Biochemist: The target is adenylyl-sulfate kinase from Petrosaviidae, and the binder is a 72-residue minibinder.

Target sequence: MSNIGKSTNILWHNCLIGQSDRQKLLGQKGCVVWITGLSGSGKSTLACALSRELHCRGHLTYVLDGDNLRHGLNRDLSFKAEDRAENIRRVGEVAKLFADAGVICIASLISPYRRDRDACRALLPHSNFIELVILKAYTSLHVQERLKVSLELMIHTNHQLMVR

Starting binder: QTLEEIVEELMEKEMEKLKKEIPGVSEEEAKEFFEGFAEVMLEEAESGLLSKSEMKEIMKAIRKDALKQMAQ

Predicted structure:
């Protein structure tokens, strides 16, 4: 049952060029890697390392950094609870659009609330949402292990990422 | 003492510190912040990836991030 009372007569419009066409053009499958982590946990290091590795393999990626977005898209948002939730929602919608364009979107945030992360996961109809939570920053080995896991999950989910 | 009880005790201790640092903090918001990471911490501890000492350090890091987020 949809929420009919919230918006009336607004239908989803479909164009002739869709996600499969864009992915064929790019030679890759779009997805979202959602990295949740504490300050100093190595989440930015992981995001950059993953982006660099995928780029070297010939893939188009884009890193969404939660702090960077507060300088532009989310500059109107405070740190109040409602605005923190809206921040995550907007990042999820942007990540969804990148994935729909066929881009590998890597979002790096302090997104502590599971309900907000799950709402973002639900935006993607093909389960192309890979979630990582980084808790500790004690060794580079831990970050490298998470990088390896991220790459292996992407390989199993999206064969095109590994052809190069 | 179960790993779940250890995590709960560590979380409770750090939440009390947060309440002292931000006297007007929403208790519900603070709890949800800590619980957002505590589930993963419990999973890693159950898999043998975290010692009790590491769990204490992580819980302190969670409090520091909560302070940064909620004091602004």
């Amino acid at each position: 049952m949809s929420n009919i009372g919230k918006s009336t007569n607004i239908l989803w419009h479909n164009c002739l060029i869709g996600q499969s066409d864009r992915q064929k053009l790019l030679g890759q499958k779009g997805c979202v890697v959602w990295i949740t982590g504490l300050s100093g946990s190595g989440k930015s290091t992981l995001a950059c390392a993953l982006s660099r590795e995928l780029h070297c393999r010939g893939h188009l990626t884009y890193v969404l950094d939660g702090d960077n977005l507060r300088h532009g898209l989310n500059r109107d948002l405070s740190f109040k609870a409602e605005d923190r939730a809206e921040n995550i929602r907007r990042v999820g919608e942007v990540a969804k659009l990148f994935a729909d364009a066929g881009v590998i979107c890597i979002a790096s945030l302090i997104s502590p609330y599971r309900r907000d992360r799950d709402a973002c996961r639900a935006l993607l109809p093909h389960s192309n949402f890979i979630e990582l939570v980084i808790l500790k920053a004690y060794t580079s080995l831990h970050v490298q292990e998470r990088l390896k896991v991220s790459l292996e999950l992407m390989i199993h989910t999206n064969h095109q990422l590994m052809v190069r | 003492q179960t790993l779940e009880e250890i995590v709960e005790e560590l979380m409770e201790k750090e939440m009390e510190k947060l309440k002292k640092e931000i006297p007007g903090v929403s208790e519900e918001e603070a709890k949800e912040f800590f619980e957002g990471f505590a589930e993963v911490m419990l999973e890693e501890a159950e898999s043998g990836l975290l010692s009790k000492s590491e769990m204490k350090e992580i819980m302190k890091a969670i409090r520091k991030d909560a302070l940064k987020q909620m004091a602004q």

What does the site look like?

Structural biologist: It is largely loops, where the target's L38, P112, Y113 and L135 join strand residue V133 to offer nonpolar surface. The target also presents polar S39 and basic R84, R114, R115 and K136. The binder meets them mainly with helices 2 and 3. All structures here are computed, so every effect on binding is a prediction, not a measurement.

Biochemist: With the starting binder as the baseline, what does E57A+I58D do?

Structural biologist: It is predicted to be deleterious. In the baseline, I58 on helix 3 rests against the target's L135 and K136, while E57 has no stable contact. The mutant cannot be placed reliably, but putting a charge beside a leucine is a plausible cost.

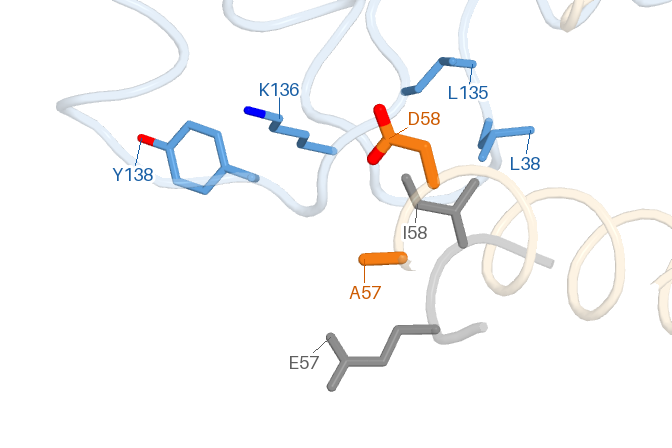
E57A+I58D near target L38, L135, K136 and Y138, with old side chains gray, new ones orange and target residues blue. Here and below, any dashes link polar atoms that lie close in one sampled model; a bond that most other predictions lack is treated as absent in the text.

Biochemist: What about F33L+A61L?

Structural biologist: Predicted binding is weaker. F33 on helix 2 lies against the target's P112 and Y113, and A61 on helix 3 grazes target L38. Aromatic rings suit proline and tyrosine, so losing one may matter, but the new binding mode is uncertain and either mutation could be responsible.

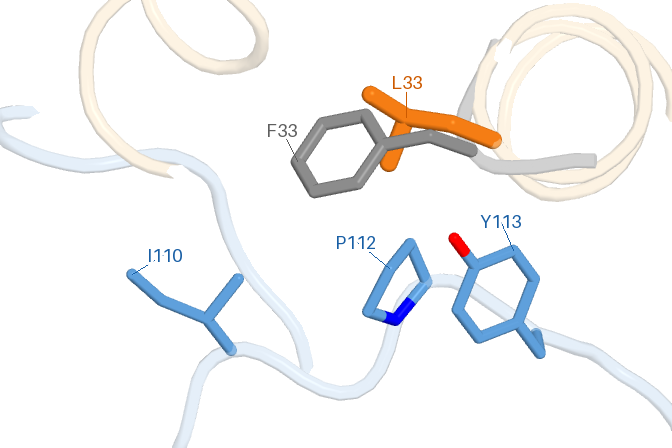
F33L beside target I110, P112 and Y113.

Biochemist: And V40T?

Structural biologist: It is predicted to be beneficial and becomes the baseline. Threonine keeps valine's branched shape and its packing from helix 2 against target V133 and L135, while adding a hydroxyl. The binder's E44 also gains a salt bridge to target R146, which may contribute.

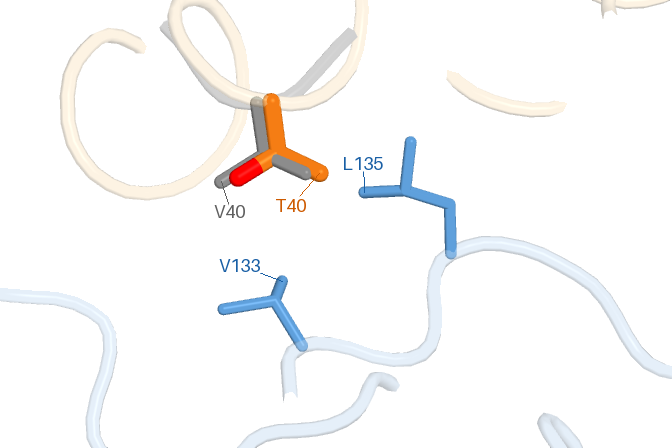
V40T beside target V133 and L135.

Biochemist: How does Q69M+M70L fare?

Structural biologist: Predicted binding is stronger, and both helix 3 mutations carry forward. Q69 packs only against target R84. M69 keeps that contact, adds a backbone hydrogen bond to R84, and reaches target I110 and P112, which probably suit its flexible, nonpolar chain. Position 70 just brushes target R84 and Y113 either way, though its contribution cannot be separated.

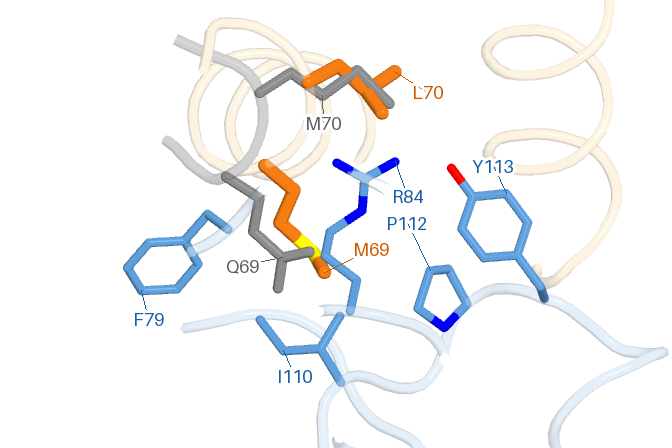
Q69M+M70L with target F79, R84, I110, P112 and Y113.

Biochemist: What happens with F33L+F37L+I58V?

Structural biologist: This design is predicted to be strongly deleterious. In the baseline, F37 on helix 2 spans the target's T36, L38, P112, V133 and L135, while F33 and I58 supply further packing. No dependable arrangement emerges for the mutant; shrinking all three probably leaves too little to fill the interface.

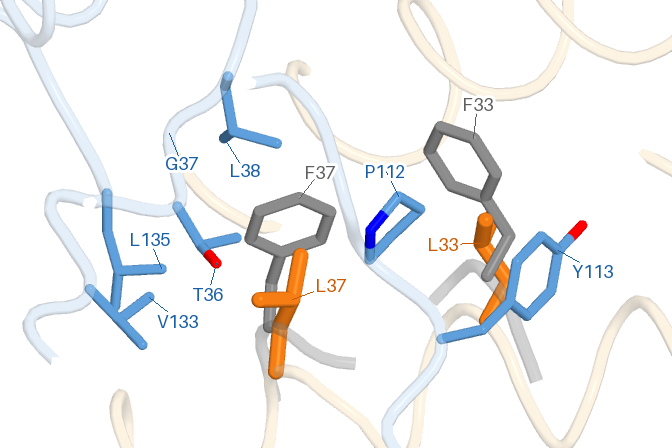
F33L+F37L with target T36, G37, L38, P112, Y113, V133 and L135.

Biochemist: And A61E+K68D?

Structural biologist: The pair is predicted to be neutral, so the baseline stays. Position 61 still grazes target L38, D68 loses lysine's light touch on target S39, and the binder's Q72 leaves target K80. These contacts seem peripheral.

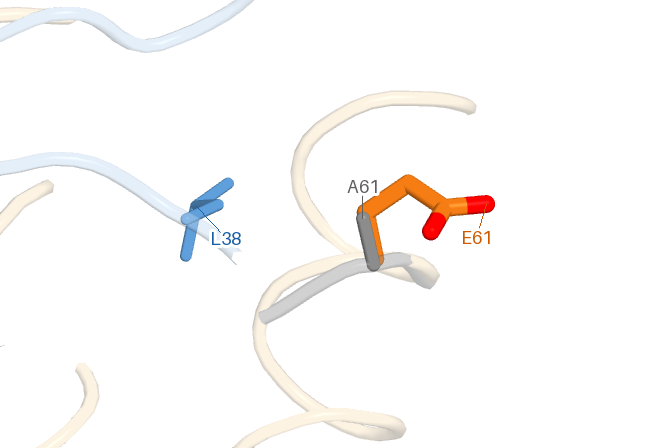
A61E beside target L38.

Biochemist: What does E32T+T40R+E44K do?

Structural biologist: Predicted binding is much weaker. On helix 2, T32 still meets target Y113 but lacks the salt bridge to R115. R40 pairs with target E131 yet sits near R117, and K44 faces target R146, glutamate's former partner. The binder's F37 also loses target V133. Repulsion from the arginines is a likely part of the cost.

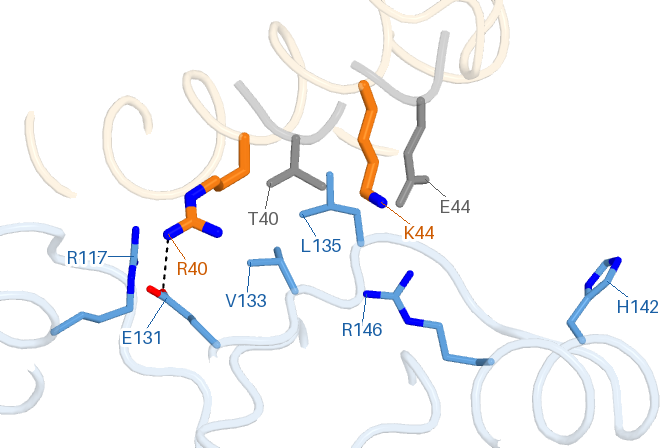
T40R+E44K with target R117, E131, V133, L135, H142 and R146.

Biochemist: How about F37Y?

Structural biologist: It is predicted to be beneficial and joins the baseline. The ring keeps target L38, P112, V133 and L135, and meets target G37 in place of T36. The binder's E29 loses its salt bridge to target R84, and Q72 its contact with target K80. A better-seated ring may outweigh those losses, although no hydrogen bond appears for the new hydroxyl.

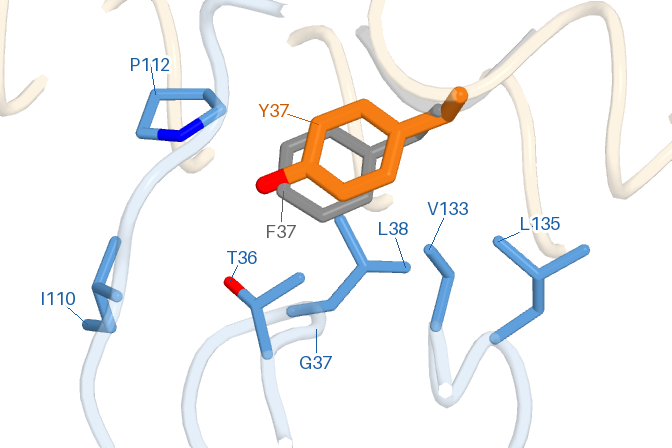
F37Y among target T36, G37, L38, I110, P112, V133 and L135.

Biochemist: What does E57A do alone?

Structural biologist: Predicted binding is about the same, and the mutation is not kept. Neither side chain engages the target steadily. That points to I58D as the likely problem in the earlier pair, though the baseline has since changed.

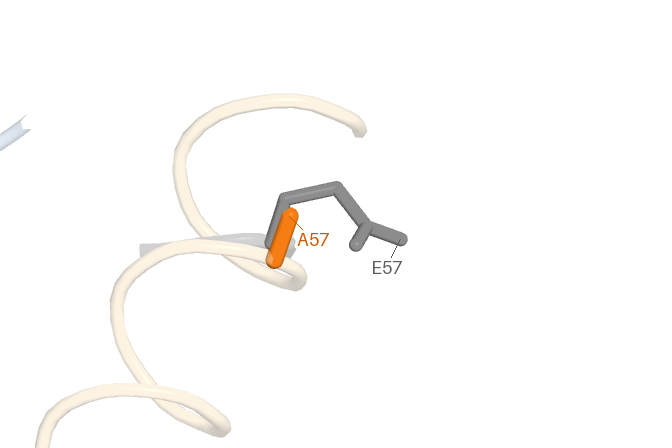
E57A, with no target residue near enough to draw.

Biochemist: And M15L+T40V?

Structural biologist: Together they are predicted to be deleterious. Position 15 on helix 1 has no lasting target contact either way. V40 meets target V133 and L135 as threonine does, and the binder's D65 gains packing against target L38. The contacts don't explain the loss, but it agrees with the earlier preference for threonine.

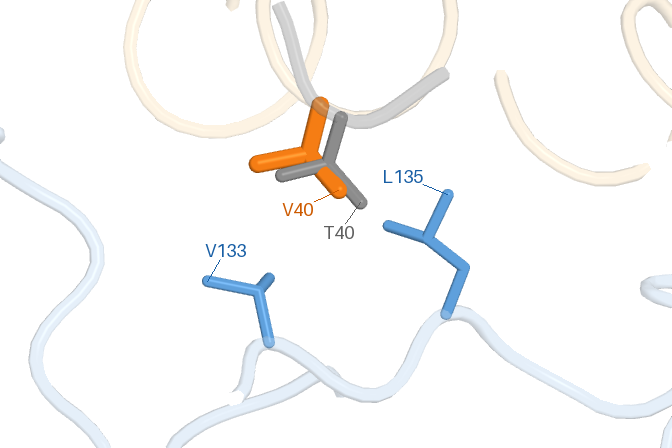
T40V beside target V133 and L135.

Biochemist: What about S51D+S53E?

Structural biologist: This design is predicted to be neutral and is set aside. Position 51 in a loop and position 53 on helix 3 find no steady partner before or after. Extra negative charge seems to offer little when it doesn't reach the target's basic residues.

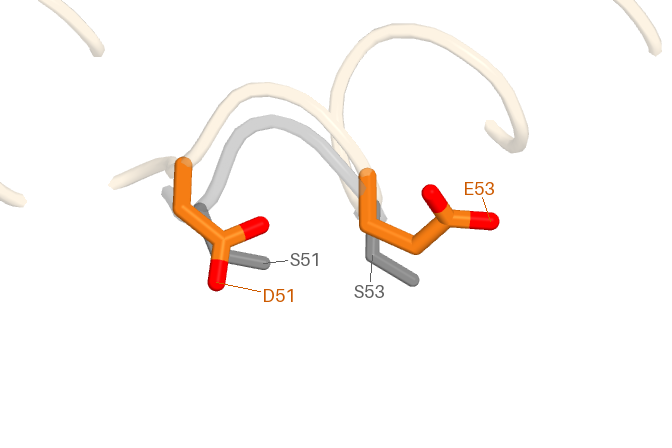
S51D+S53E, with no target residue near enough to draw.

Biochemist: How does L3H+E28K+K68R compare?

Structural biologist: Predicted binding is stronger, and all three enter the baseline. K68 only skims target S39 and R84, whereas R68 hydrogen-bonds to S39, perhaps helped by arginine's longer reach. Positions 3 and 28, on helices 1 and 2, have no stable target contacts in either form, but indirect effects remain possible.

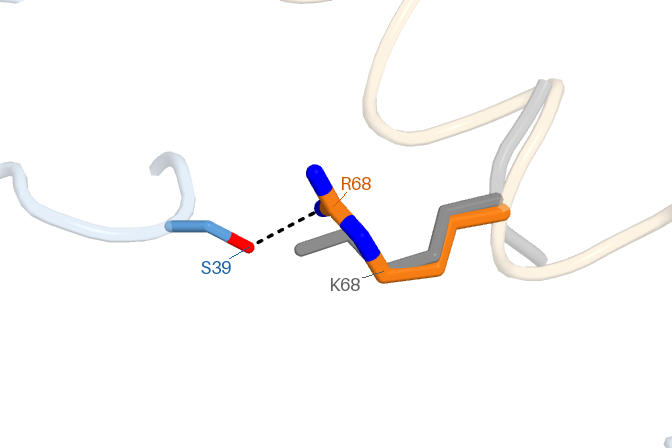
K68R beside target S39.

Biochemist: And F33N+L50A?

Structural biologist: They are predicted to be strongly deleterious. N33 touches and hydrogen-bonds to target Y113 but gives up P112, and A50 loses the loop's faint contact with target L135 and K136. The binder's E29 also lets go of target Y113 and R115, and M69 of target I110. The new hydrogen bond apparently cannot make up for all that.

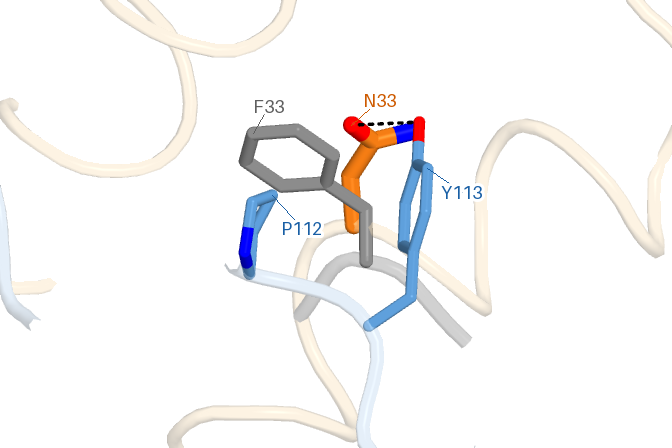
F33N beside target P112 and Y113.

Biochemist: What happens with F33Y+E35R+Q72W?

Structural biologist: Predicted binding is far weaker. Y33 retains target P112 and Y113, and position 35 on helix 2 still has no steady partner. At the binder's end, Q72 brushes target F79, K80 and A81, and W72 only K80. These small changes don't explain the loss; the added hydroxyl, positive charge or bulk could each play a part.

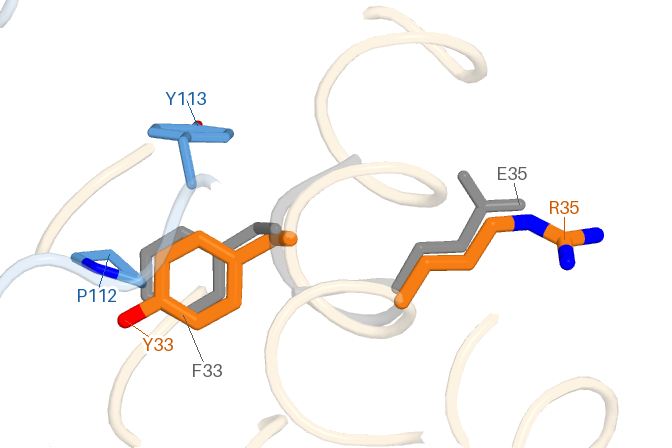
F33Y+E35R with target P112 and Y113.

Biochemist: How about E32M+Y37M+I58V?

Structural biologist: The combination is predicted to be strongly deleterious. M32 keeps target Y113 but cannot form the salt bridge to R115, which the binder's E29 also leaves for target R84. M37 shifts toward target T36 and I110, losing G37, V133 and L135, while V58 no longer reaches target K136. New packing, such as binder M41 against target L135, seems insufficient to compensate.

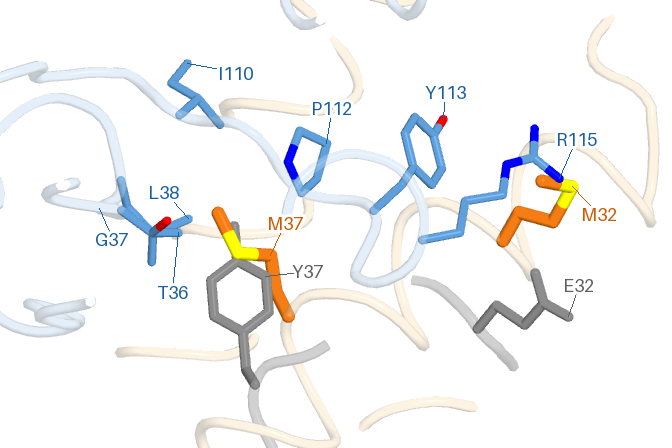
E32M+Y37M with target T36, G37, L38, I110, P112, Y113 and R115.

Biochemist: And Y37F?

Structural biologist: Predicted binding is weaker, so tyrosine stays. Without the hydroxyl, the ring trades target G37 for T36 again and keeps its other partners. Single mutations in both directions now support the same preference.

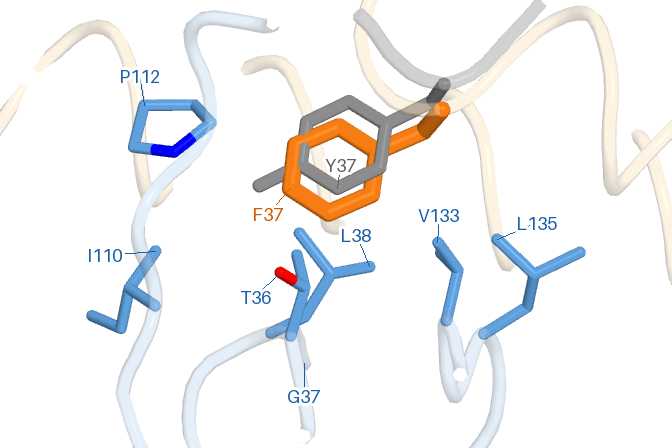
Y37F among target T36, G37, L38, I110, P112, V133 and L135.

Biochemist: What does T40F+I58F+R68L do?

Structural biologist: It makes predicted binding much weaker. F40 exchanges target L135 for R117, F58 keeps target L135 but loses K136, and L68 cannot hydrogen-bond to target S39. The binder's Y37 also comes off target V133, suggesting that the bulky rings disturb neighboring packing.

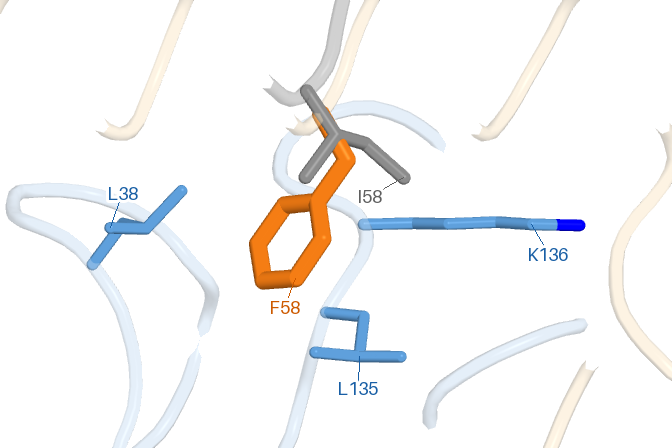
I58F beside target L38, L135 and K136.

Biochemist: And L50D+I62T?

Structural biologist: The pair is predicted to be deleterious. D50 turns a glancing contact into a salt bridge with target K136, and the binder's Y37 gains a hydrogen bond to the backbone of target G37. T62 on helix 3 still meets target L38, but it is smaller and more polar than isoleucine. Poorer packing there, or the cost of stripping water from aspartate, may outweigh the gains.

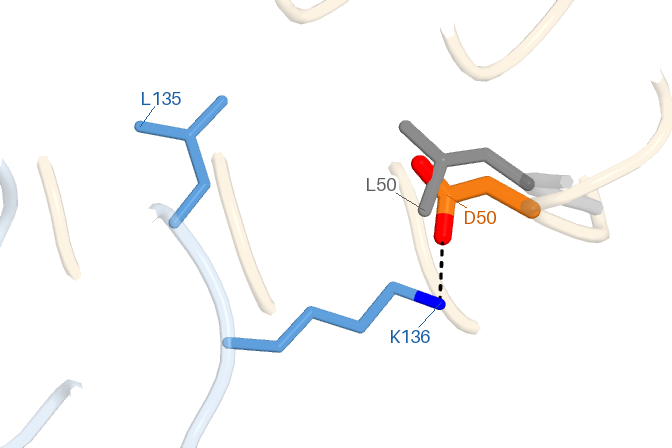
L50D beside target L135 and K136.

Biochemist: Which design is best overall?

Structural biologist: The one carrying L3H+E28K+F37Y+V40T+K68R+Q69M+M70L. Its predicted binding is far stronger than the starting binder's, and its interface is modeled with confidence.

Final binder: QTHEEIVEELMEKEMEKLKKEIPGVSEKEAKEFFEGYAETMLEEAESGLLSKSEMKEIMKAIRKDALRMLAQ

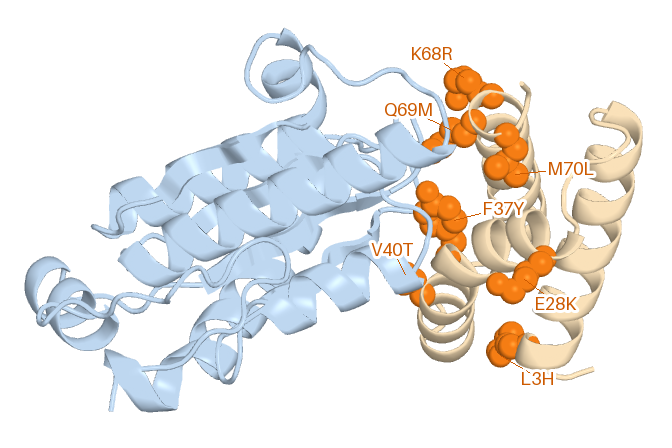
The whole final complex, with the target pale blue, the binder pale orange and side chains that differ from the start as orange spheres.

Biochemist: So what does this target want from a binder?

Structural biologist: The predictions favor a closely fitted, mostly nonpolar center. The clearest preferences are tyrosine at binder position 37, against target G37, L38, P112, V133 and L135, and compact threonine at 40, against V133 and L135. Support for the rest comes from combined mutations: phenylalanine at 33 for target P112 and Y113, isoleucines at 58 and 62 for target L135 and L38, and methionine at 69 for target R84, I110 and P112.

Around that center, the favored design places acids where they reach basic partners: binder E29 and E32 with target R115, E39 with R114, E44 with R146, and E54 with K136. The binder's D65 and R68 hydrogen-bond to target S39.

The predictions disfavor designs that remove the rings at 33 or 37, put bulk at 40, replace isoleucine at 58, or point positive charges from 40 and 44 at the target's arginines. They also suggest caution about trading nonpolar packing for a new hydrogen bond or salt bridge.